Reshaping a Nanobody Surface Against Endoglucanase I

The target is endoglucanase I from the fungus Rhynchosporium, and the chain shown may be only one domain of it. Endoglucanases cut cellulose chains at internal positions. The binder is a nanobody, a single antibody domain that meets its target mainly through three loops, CDR1, CDR2 and CDR3. Both proteins are numbered sequentially along the chains shown, not by an antibody scheme.

Target sequence: MPIKIQDLQHINIEMQWTYGLGSEPAVSTNVSDLIRYNVNTNVAIDMFLDDAQENSESSTQAKFEIMVWFASWGNNTFPIGFGNTTVSTYVLNGTTFNLYVGQNSNKQEVFTWLATNQTETFVGDITPLLSEITTMGNTSYPTGSTYLGHLSLGSEAFSANTSVIFTVPTLSLDIQGQPK

Starting nanobody sequence: QVQLQESGGGLVQAGGSLRLSCAASGGNIIDYAMAWFRQAPGKAREFAAGIIWFNDYTDYEDSVKGRFTISRDNAKNTMYLQMNSLKPEDTAVYYCAAVLAFLVDDFADEDDYNYWGKGTQVTVSS

A model of the two together, with the target as the first chain:
Amino acid sequence: MPIKIQDLQHINIEMQWTYGLGSEPAVSTNVSDLIRYNVNTNVAIDMFLDDAQENSESSTQAKFEIMVWFASWGNNTFPIGFGNTTVSTYVLNGTTFNLYVGQNSNKQEVFTWLATNQTETFVGDITPLLSEITTMGNTSYPTGSTYLGHLSLGSEAFSANTSVIFTVPTLSLDIQGQPK
Amino acid sequence: QVQLQESGGGLVQAGGSLRLSCAASGGNIIDYAMAWFRQAPGKAREFAAGIIWFNDYTDYEDSVKGRFTISRDNAKNTMYLQMNSLKPEDTAVYYCAAVLAFLVDDFADEDDYNYWGKGTQVTVSS
């Protein structure tokens, strides 16, 4: 169900991941292997939002996209707006995130929180990354009354010269909001 | 404006090791690709090693692969080049260079880089 940003109590995530080649789950990510086969990919949360509740449920109709990139590999894997002045920085559970803003090919405004230290795990409540955007005073940004209608966790594989496998041995997602 | 300063050059015997440092200031270095280039006397400047800062993607010129290791330290805004098993042909002035990472098509294309250090001399004696 869509939930207004101001009504979110938490979006708690516990996630562990690895990236490997072929079809066998990797015990840990071998970056040299990913480089050798030109793998361009990320590990991210992808959220779609709109002031209209119905539009927020559609990844193509939503006005806003908020992403959290926990990891990225490759020489051609960049968030939209990368290279522009970083809009904001936020430290969440010891991880520093830089915010980049730009527009994708669907004309959606894309907000990407990029982790500055790559890891194979994340534990925490990401709600502050949404609420921080609403407090920046830009009238074209989401507000507390904007609906979060779509959320996915995973990996965007942009290119690879071989088969890849994204493995998530631990995943817990708990979204809590009010009012009911 | 990014400013780059190399250090760690010097004289070393063949088979030895040396670590170069490139301290970066004046910008948000996480957005950058960085590289080491080298220029031997009377020769064109050539690529040695490159890195994309935020995701640690690395690439090496074939003649140094396996002997040189590029790395970076986010806390110190410093890129390193660890040079092992040094040979007399590694004698050169080593430069660090930087450019916004999304602008790099080929690490080896020195014309892509907007910011350069002044260089540090590495001399490998036989």

Structures and outcomes alike are computer predictions, resting on how a model rates each interface, and nothing here was measured.

In the starting model, the nanobody sits on a face of the target built from strands and loops, with a short helical stretch at one edge. The target's F78, F82 and L114 offer nonpolar surface, its loop from G74 to T77 offers polar groups and exposed backbone, and its V31, S32 and I35 form the helical edge. From CDR1, the binder's N28 hydrogen-bonded to the target's T86, I30 packed on T116, and D31 met Y100. From CDR2, I52, F54, N55 and Y57 covered the G74 to F78 loop and its surroundings. From CDR3, A101 and F102 lay against the phenylalanines, while framework residue N74 reached T116 and N117. Each step below made one or more replacements in the parent sequence, meaning the best design so far.

1. The first step combined four replacements: D to L at position 31, I to R at position 52, F to N at position 102, and N to D at position 114. In the parent sequence, D31 hydrogen-bonded to and packed on the target's Y100, I52 packed on N75 and F78, and F102 packed on F78, F82 and G83. N114 had no steady contact. With the four replacements in place, the binder appeared to underperform the parent sequence, which was kept. In the model, L31 packed on the target's F82 and Y100, and R52 hydrogen-bonded to N75, but N102 made only slight contact with the surface F102 had covered, and the binder's A101 lost its packing on F78. Because the changes came together, the predicted loss cannot be assigned to any one of them.

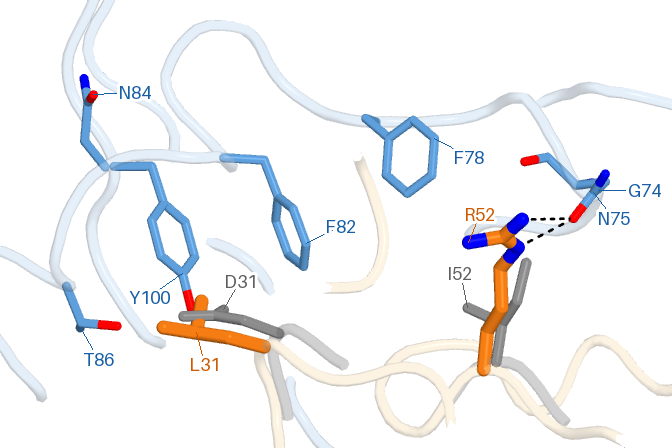
D to L at position 31 and I to R at position 52, near target residues N75, F78, F82 and Y100, with the old side chains in gray, the new ones in orange and the target in blue. The close-ups each come from a single predicted structure, whose polar contacts are dashed; the text goes by what most predictions agree on, which may be fewer bonds.

2. The second step also made four replacements: D to S at position 31, Y to R at position 57, L to D at position 100, and A to S at position 101. D31 met the target's Y100 as before, Y57 packed on I35, G74 and N75, L100 only grazed G83, and A101 packed on F78. The complex formed by the target and this binder was predicted to be far looser than with the parent sequence, which stayed in place. The model could not place the new side chains reliably, so their contacts cannot be described. All four replacements made the surface more polar or charged, which may have suited its nonpolar parts poorly, but their separate effects are unknown.

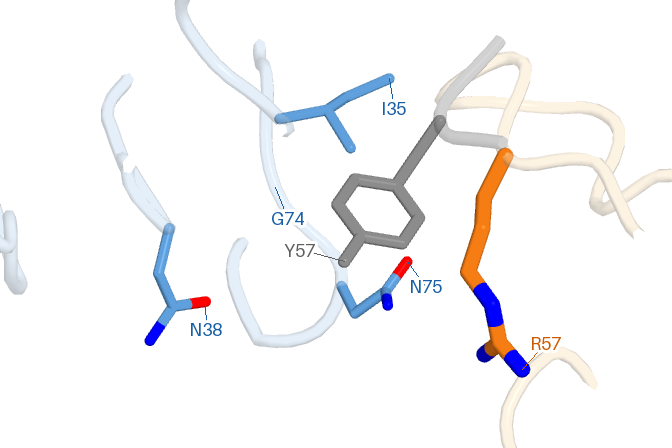
Y to R at position 57, near target residues I35, N38, G74 and N75.

3. The third step was a single replacement, N to Q at position 55 in CDR2. The side chain of N55 hydrogen-bonded to the backbone of the target's G74, while its own backbone bonded to Q118. If Q is introduced here, binding to the target is predicted to weaken greatly, and the parent sequence was retained. Q carries the same amide group on a longer side chain, so the likely problem is fit, not polarity. The model gave no dependable placement for Q55, which leaves that reading tentative.

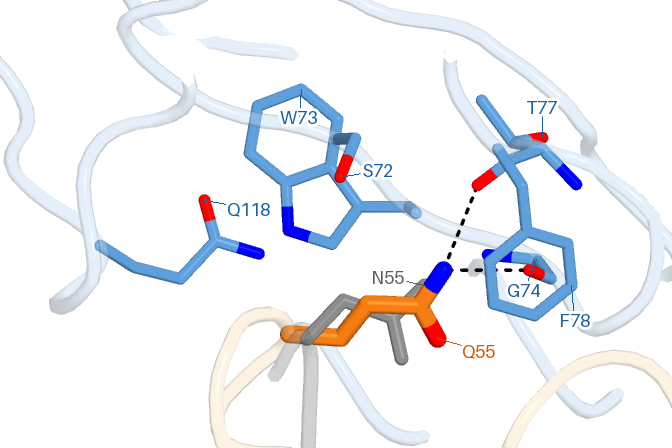
N to Q at position 55, near target residues G74, T77, F78 and Q118.

4. The fourth step replaced F with V at position 102 in CDR3, where F102 packed on the target's F78, F82 and G83. F to V at position 102, predicted call: better. The new sequence became the parent. V102 still packed on F78 and F82 but no longer on G83. A plausible reason is that V stays nonpolar, as the two phenylalanines require, while taking up less room.

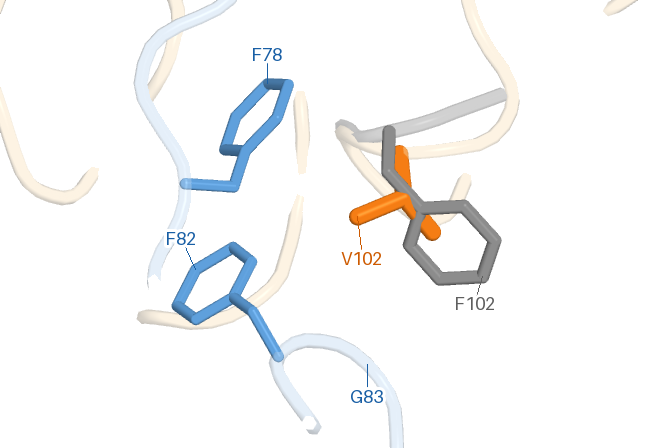
F to V at position 102, near target residues F78, F82 and G83.

5. The fifth step replaced T with F at position 58, near the end of CDR2. T58 had made only marginal contact with the target's I35. After this replacement, the binder was predicted to hold on to the target more tightly than the parent sequence did, and F58 was carried forward. The new side chain packed on both S32 and I35. Its larger nonpolar surface probably made better use of the helical edge.

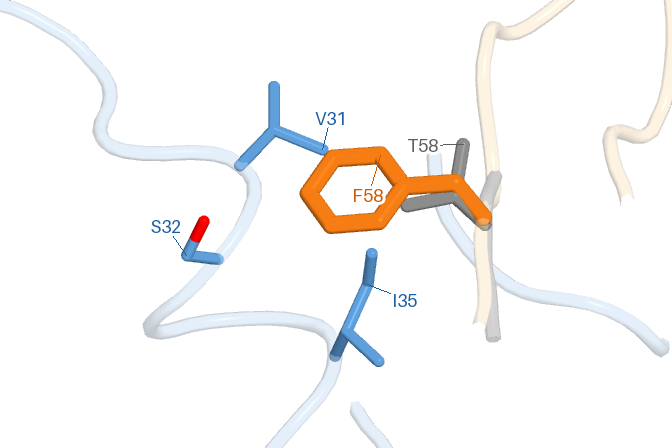
T to F at position 58, near target residues V31, S32 and I35.

6. The sixth step replaced I with F at position 30 in CDR1, where I30 packed on the target's T116. Predicted affinity for the target after I to F at position 30: improved. F30 joined the parent sequence. It packed on F82, L114 and T116, and the binder's F54 gained contact with S72, although the binder's N74 lost its hydrogen bond to the backbone of T116. The broader nonpolar contact of the larger aromatic ring is the likely reason.

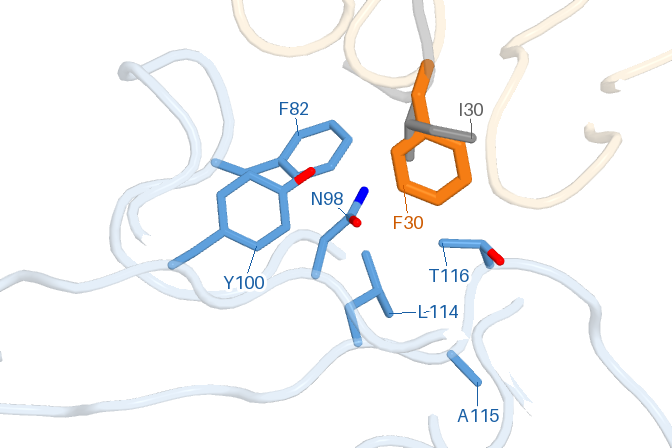
I to F at position 30, near target residues F82, Y100, L114 and T116.

7. The seventh step made I to R at position 52 on its own. I52 packed on the target's N75 and F78. With R52 in place, the binder appeared, in the model, to underperform the parent sequence, which was left unchanged. R52 kept both packing contacts and added hydrogen bonds to the backbone of G74 and N75. Elsewhere, however, the binder's F30 lost its packing on F82, D31 on G83, and F54 on S72. The new polar contacts may not have made up for that lost packing.

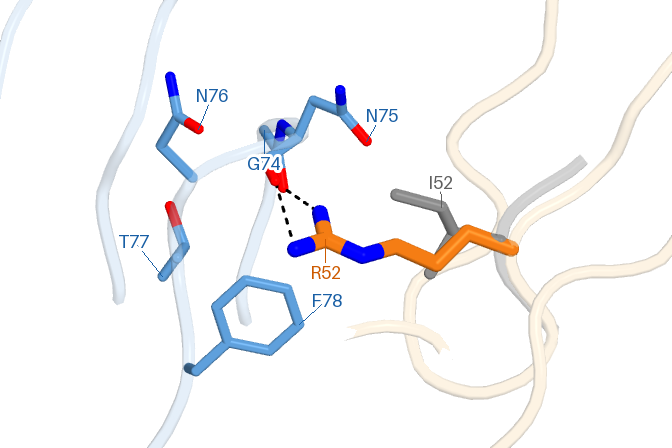
I to R at position 52, near target residues G74, N75, T77 and F78.

8. The eighth step replaced E with P at position 110 in CDR3, a residue with no steady contact with the target. The complex was predicted to be no different from the one formed by the parent sequence, which was kept. P110 made no steady contact either. The simplest inference is that this position lies too far from the target for its side chain to matter much.

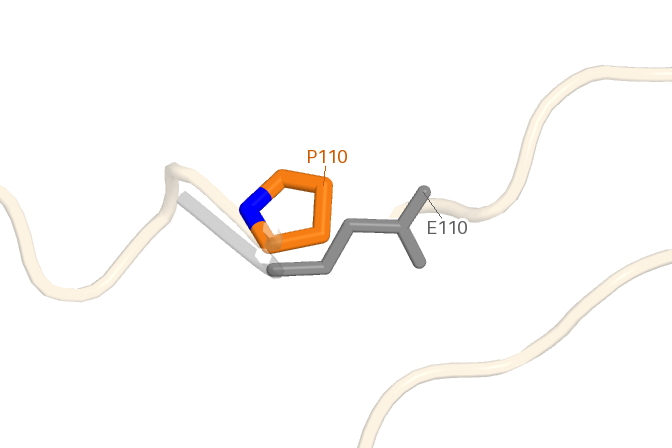
E to P at position 110, with no target residue close enough to be drawn.

9. The ninth step replaced A with F at position 101 in CDR3, where A101 packed on the target's F78. If F is introduced here, binding to the target is predicted to weaken, so the parent sequence stood. F101 itself touched more of the target, packing on N75, F78 and F82. Meanwhile the binder's D31 lost G83, I52 lost F78, and F54 lost S72. The added bulk probably disturbed neighboring contacts.

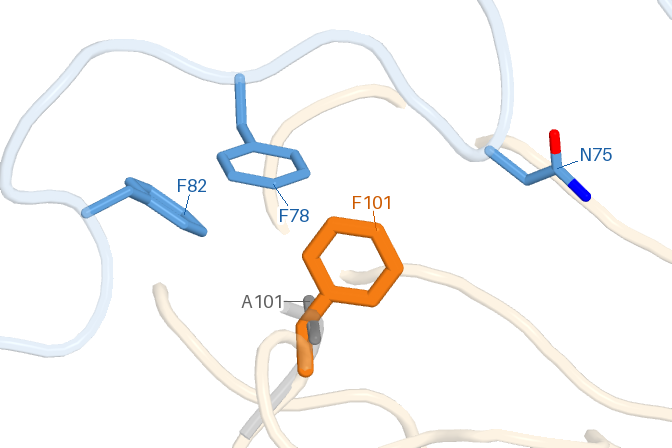
A to F at position 101, near target residues N75, F78 and F82.

10. The tenth step combined N to D at position 28, D to L at position 31, I to R at position 52, and F to H at position 54. In the parent sequence, N28 hydrogen-bonded to the target's T86, D31 bonded to Y100 and packed on F82, G83 and Y100, I52 packed on N75 and F78, and F54 packed on S72, F78, F82 and L114. The four replacements together, predicted call: better. All were carried forward. D28 kept the bond to T86, L31 packed on F82, N84, T85 and Y100, and R52 hydrogen-bonded to N75. H54 kept its packing on F78, F82 and L114 and added a hydrogen bond to the backbone of T77. Since R52 alone was predicted to be worse in this same parent, the gain must depend on at least one of its companions, though which one is not known.

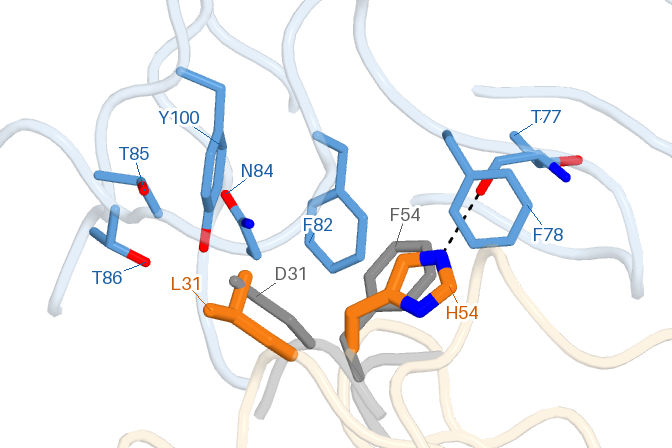
F to H at position 54 and D to L at position 31, near target residues T77, F78, F82, L114's neighborhood and Y100.

11. The eleventh step replaced F with P at position 58, where F58 packed on the target's S32 and I35. After this replacement, the binder was predicted to hold on to the target more loosely than the parent sequence did, and F58 was retained. P58 still packed on I35 but lost S32, and the binder's D105 lost a hydrogen bond to N76. P offers less nonpolar surface than F, which probably explains part of the result.

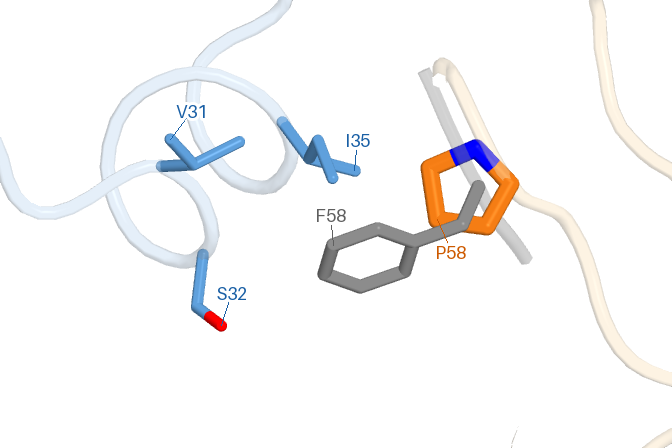
F to P at position 58, near target residues V31, S32 and I35.

12. The twelfth step replaced R with K at position 52, where R52 hydrogen-bonded to the side chain and backbone of the target's N75 and packed on it. Predicted affinity for the target after R to K at position 52: unchanged. The parent sequence kept R52. K52 preserved both hydrogen bonds but not the packing, and the binder's V102 lost contact with G83. The shared positive charge and hydrogen-bonding ability probably make the two interchangeable here.

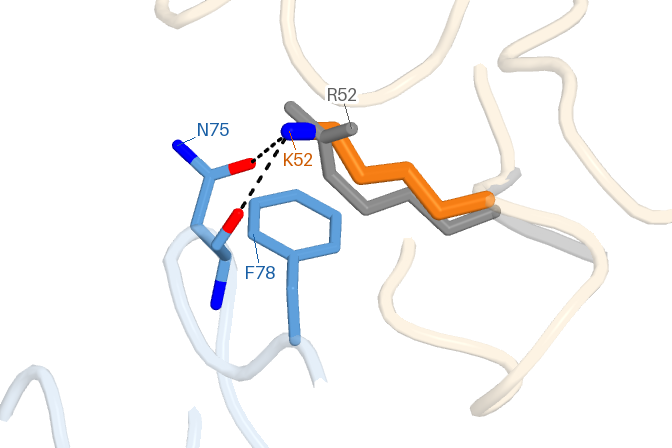
R to K at position 52, near target residues N75 and F78.

13. The thirteenth step replaced L with N at position 31, where L31 packed on the target's F82, N84, T85 and Y100. With N31 in place, the binder appeared, by prediction, to match the parent sequence, which was not changed. N31 kept its packing on F82 and Y100 and hydrogen-bonded to the backbone of F82 and N84, while the binder's R72 lost its bond to the backbone of T116. New polar contacts may have balanced the lost nonpolar ones.

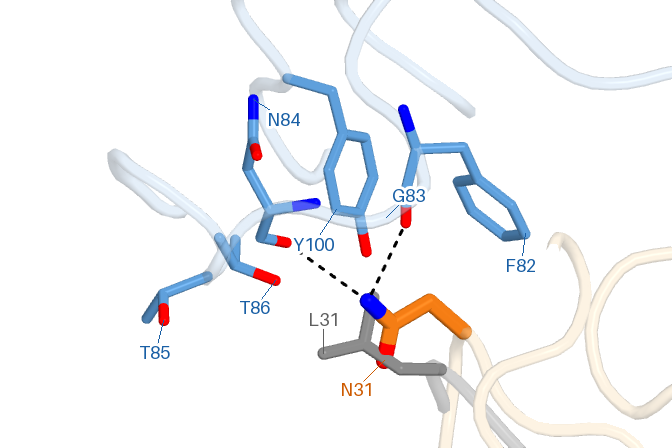
L to N at position 31, near target residues F82, N84, T85 and Y100.

14. The fourteenth step replaced H with N at position 54, where H54 hydrogen-bonded to the backbone of the target's T77 and packed on F78, F82 and L114. The complex was predicted to be far looser than with the parent sequence, which kept H54. N54 packed only on F82, and the binder's D105 lost its side-chain bonds to N75 and N76. N is smaller and lacks an aromatic ring, so it probably could not cover the same nonpolar surface.

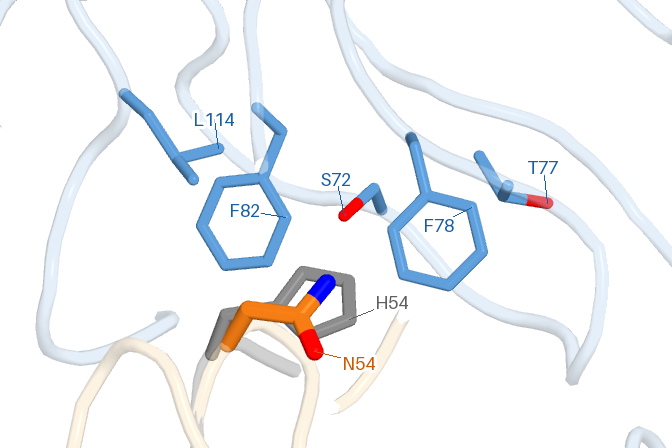
H to N at position 54, near target residues T77, F78, F82 and L114.

15. The fifteenth step replaced A with L at position 101, where A101 packed on the target's F78. If L is introduced here, binding to the target is predicted to weaken greatly, and A101 was retained. L101 found no steady contact. The binder's D28 also lost its bond to T86, and both R52 and D105 lost hydrogen bonds to N75. As with F at this position, extra bulk is the likely cause.

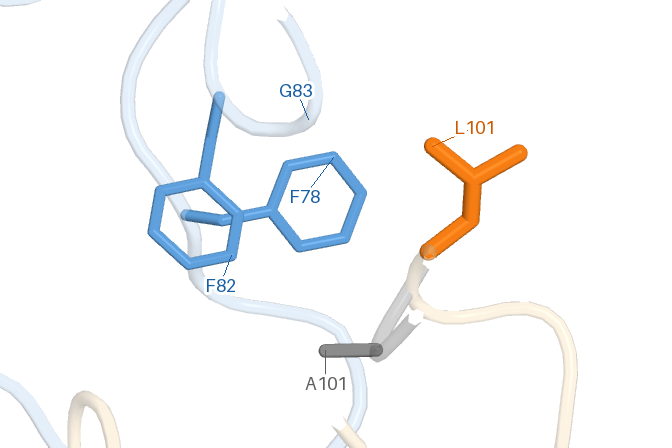
A to L at position 101, near target residues F78, F82 and G83.

16. The sixteenth step replaced F with E at position 30, where F30 packed on the target's F82, Y100, L114 and T116. F to E at position 30, predicted call: much worse. The parent sequence kept F30. E30 hydrogen-bonded to N98 but lost all of that packing, and the binder's R52 lost some of its contact with N75. A negative charge is probably a poor substitute for an aromatic ring on this largely nonpolar surface.

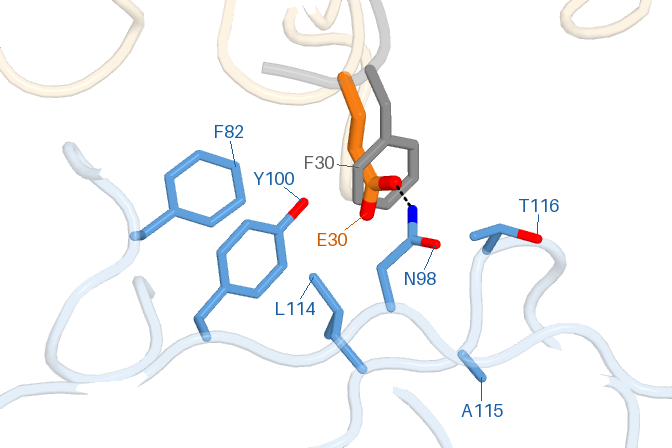
F to E at position 30, near target residues F82, N98, Y100, L114 and T116.

17. The seventeenth step replaced D with E at position 105 in CDR3. D105 hydrogen-bonded to the target's N75 through its backbone, and to N75 and N76 through its side chain. After this replacement, the binder was predicted to hold on to the target about as tightly as the parent sequence did, so D105 stayed. E105 kept only the backbone bond. The side-chain bonds therefore seem to add little to the prediction.

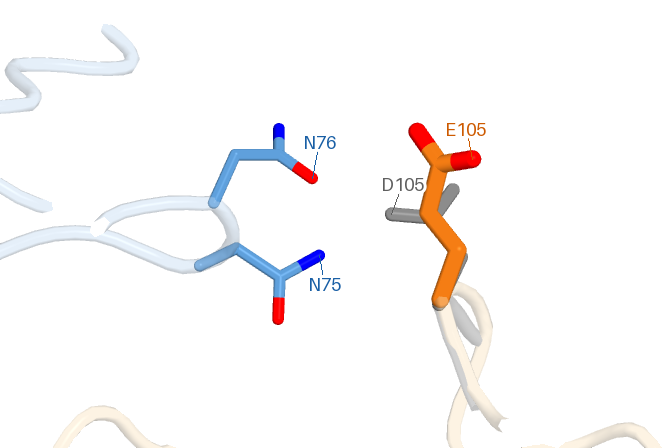
D to E at position 105, near target residues N75 and N76.

The best design overall was the one formed at step 10, which carries D28, F30, L31, R52, H54, F58 and V102. It was predicted to bind far more tightly than the starting design.

Final nanobody sequence: QVQLQESGGGLVQAGGSLRLSCAASGGDIFLYAMAWFRQAPGKAREFAAGIRWHNDYFDYEDSVKGRFTISRDNAKNTMYLQMNSLKPEDTAVYYCAAVLAVLVDDFADEDDYNYWGKGTQVTVSS

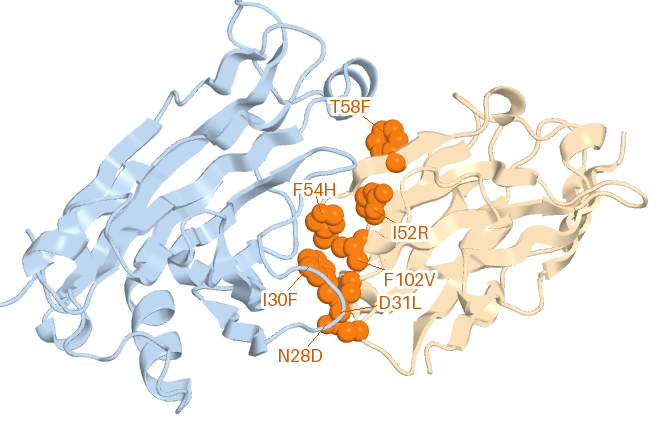
The whole final complex, with the target in pale blue, the binder in pale orange, and the side chains that differ from the start as orange spheres.

What does this target want from a binder? Above all, the predictions favor nonpolar and aromatic side chains over the target's F78, F82 and L114. Position 30 favors F over I, and E was strongly disfavored. Position 54 favors an aromatic ring: H served well within a combination, while N fared much worse. Position 102 favors the compact, nonpolar V over F. Position 101 favors a small A, since both F and L were predicted to weaken binding. At the helical edge, position 58 favors F over T or P, for contact with S32 and I35.

Around the target's G74 to T77 loop, polar groups have a place, but fit matters. Position 55 favors N, and even the closely related Q was strongly disfavored. Position 52 accepts R or K beside N75 in the final setting, yet R was predicted to be worse than I when introduced alone earlier, so its value depends on its neighbors. Position 31 tolerates L or N, and position 105 tolerates D or E. Position 110 appears free to vary, at least from E to P. Y57 packs on I35, G74 and N75 and is best left alone, although its replacement by R was tried only alongside other changes. The predictions advise against putting charge where the target is nonpolar, adding bulk at position 101, or judging a replacement by its own new contacts without checking what its neighbors lose.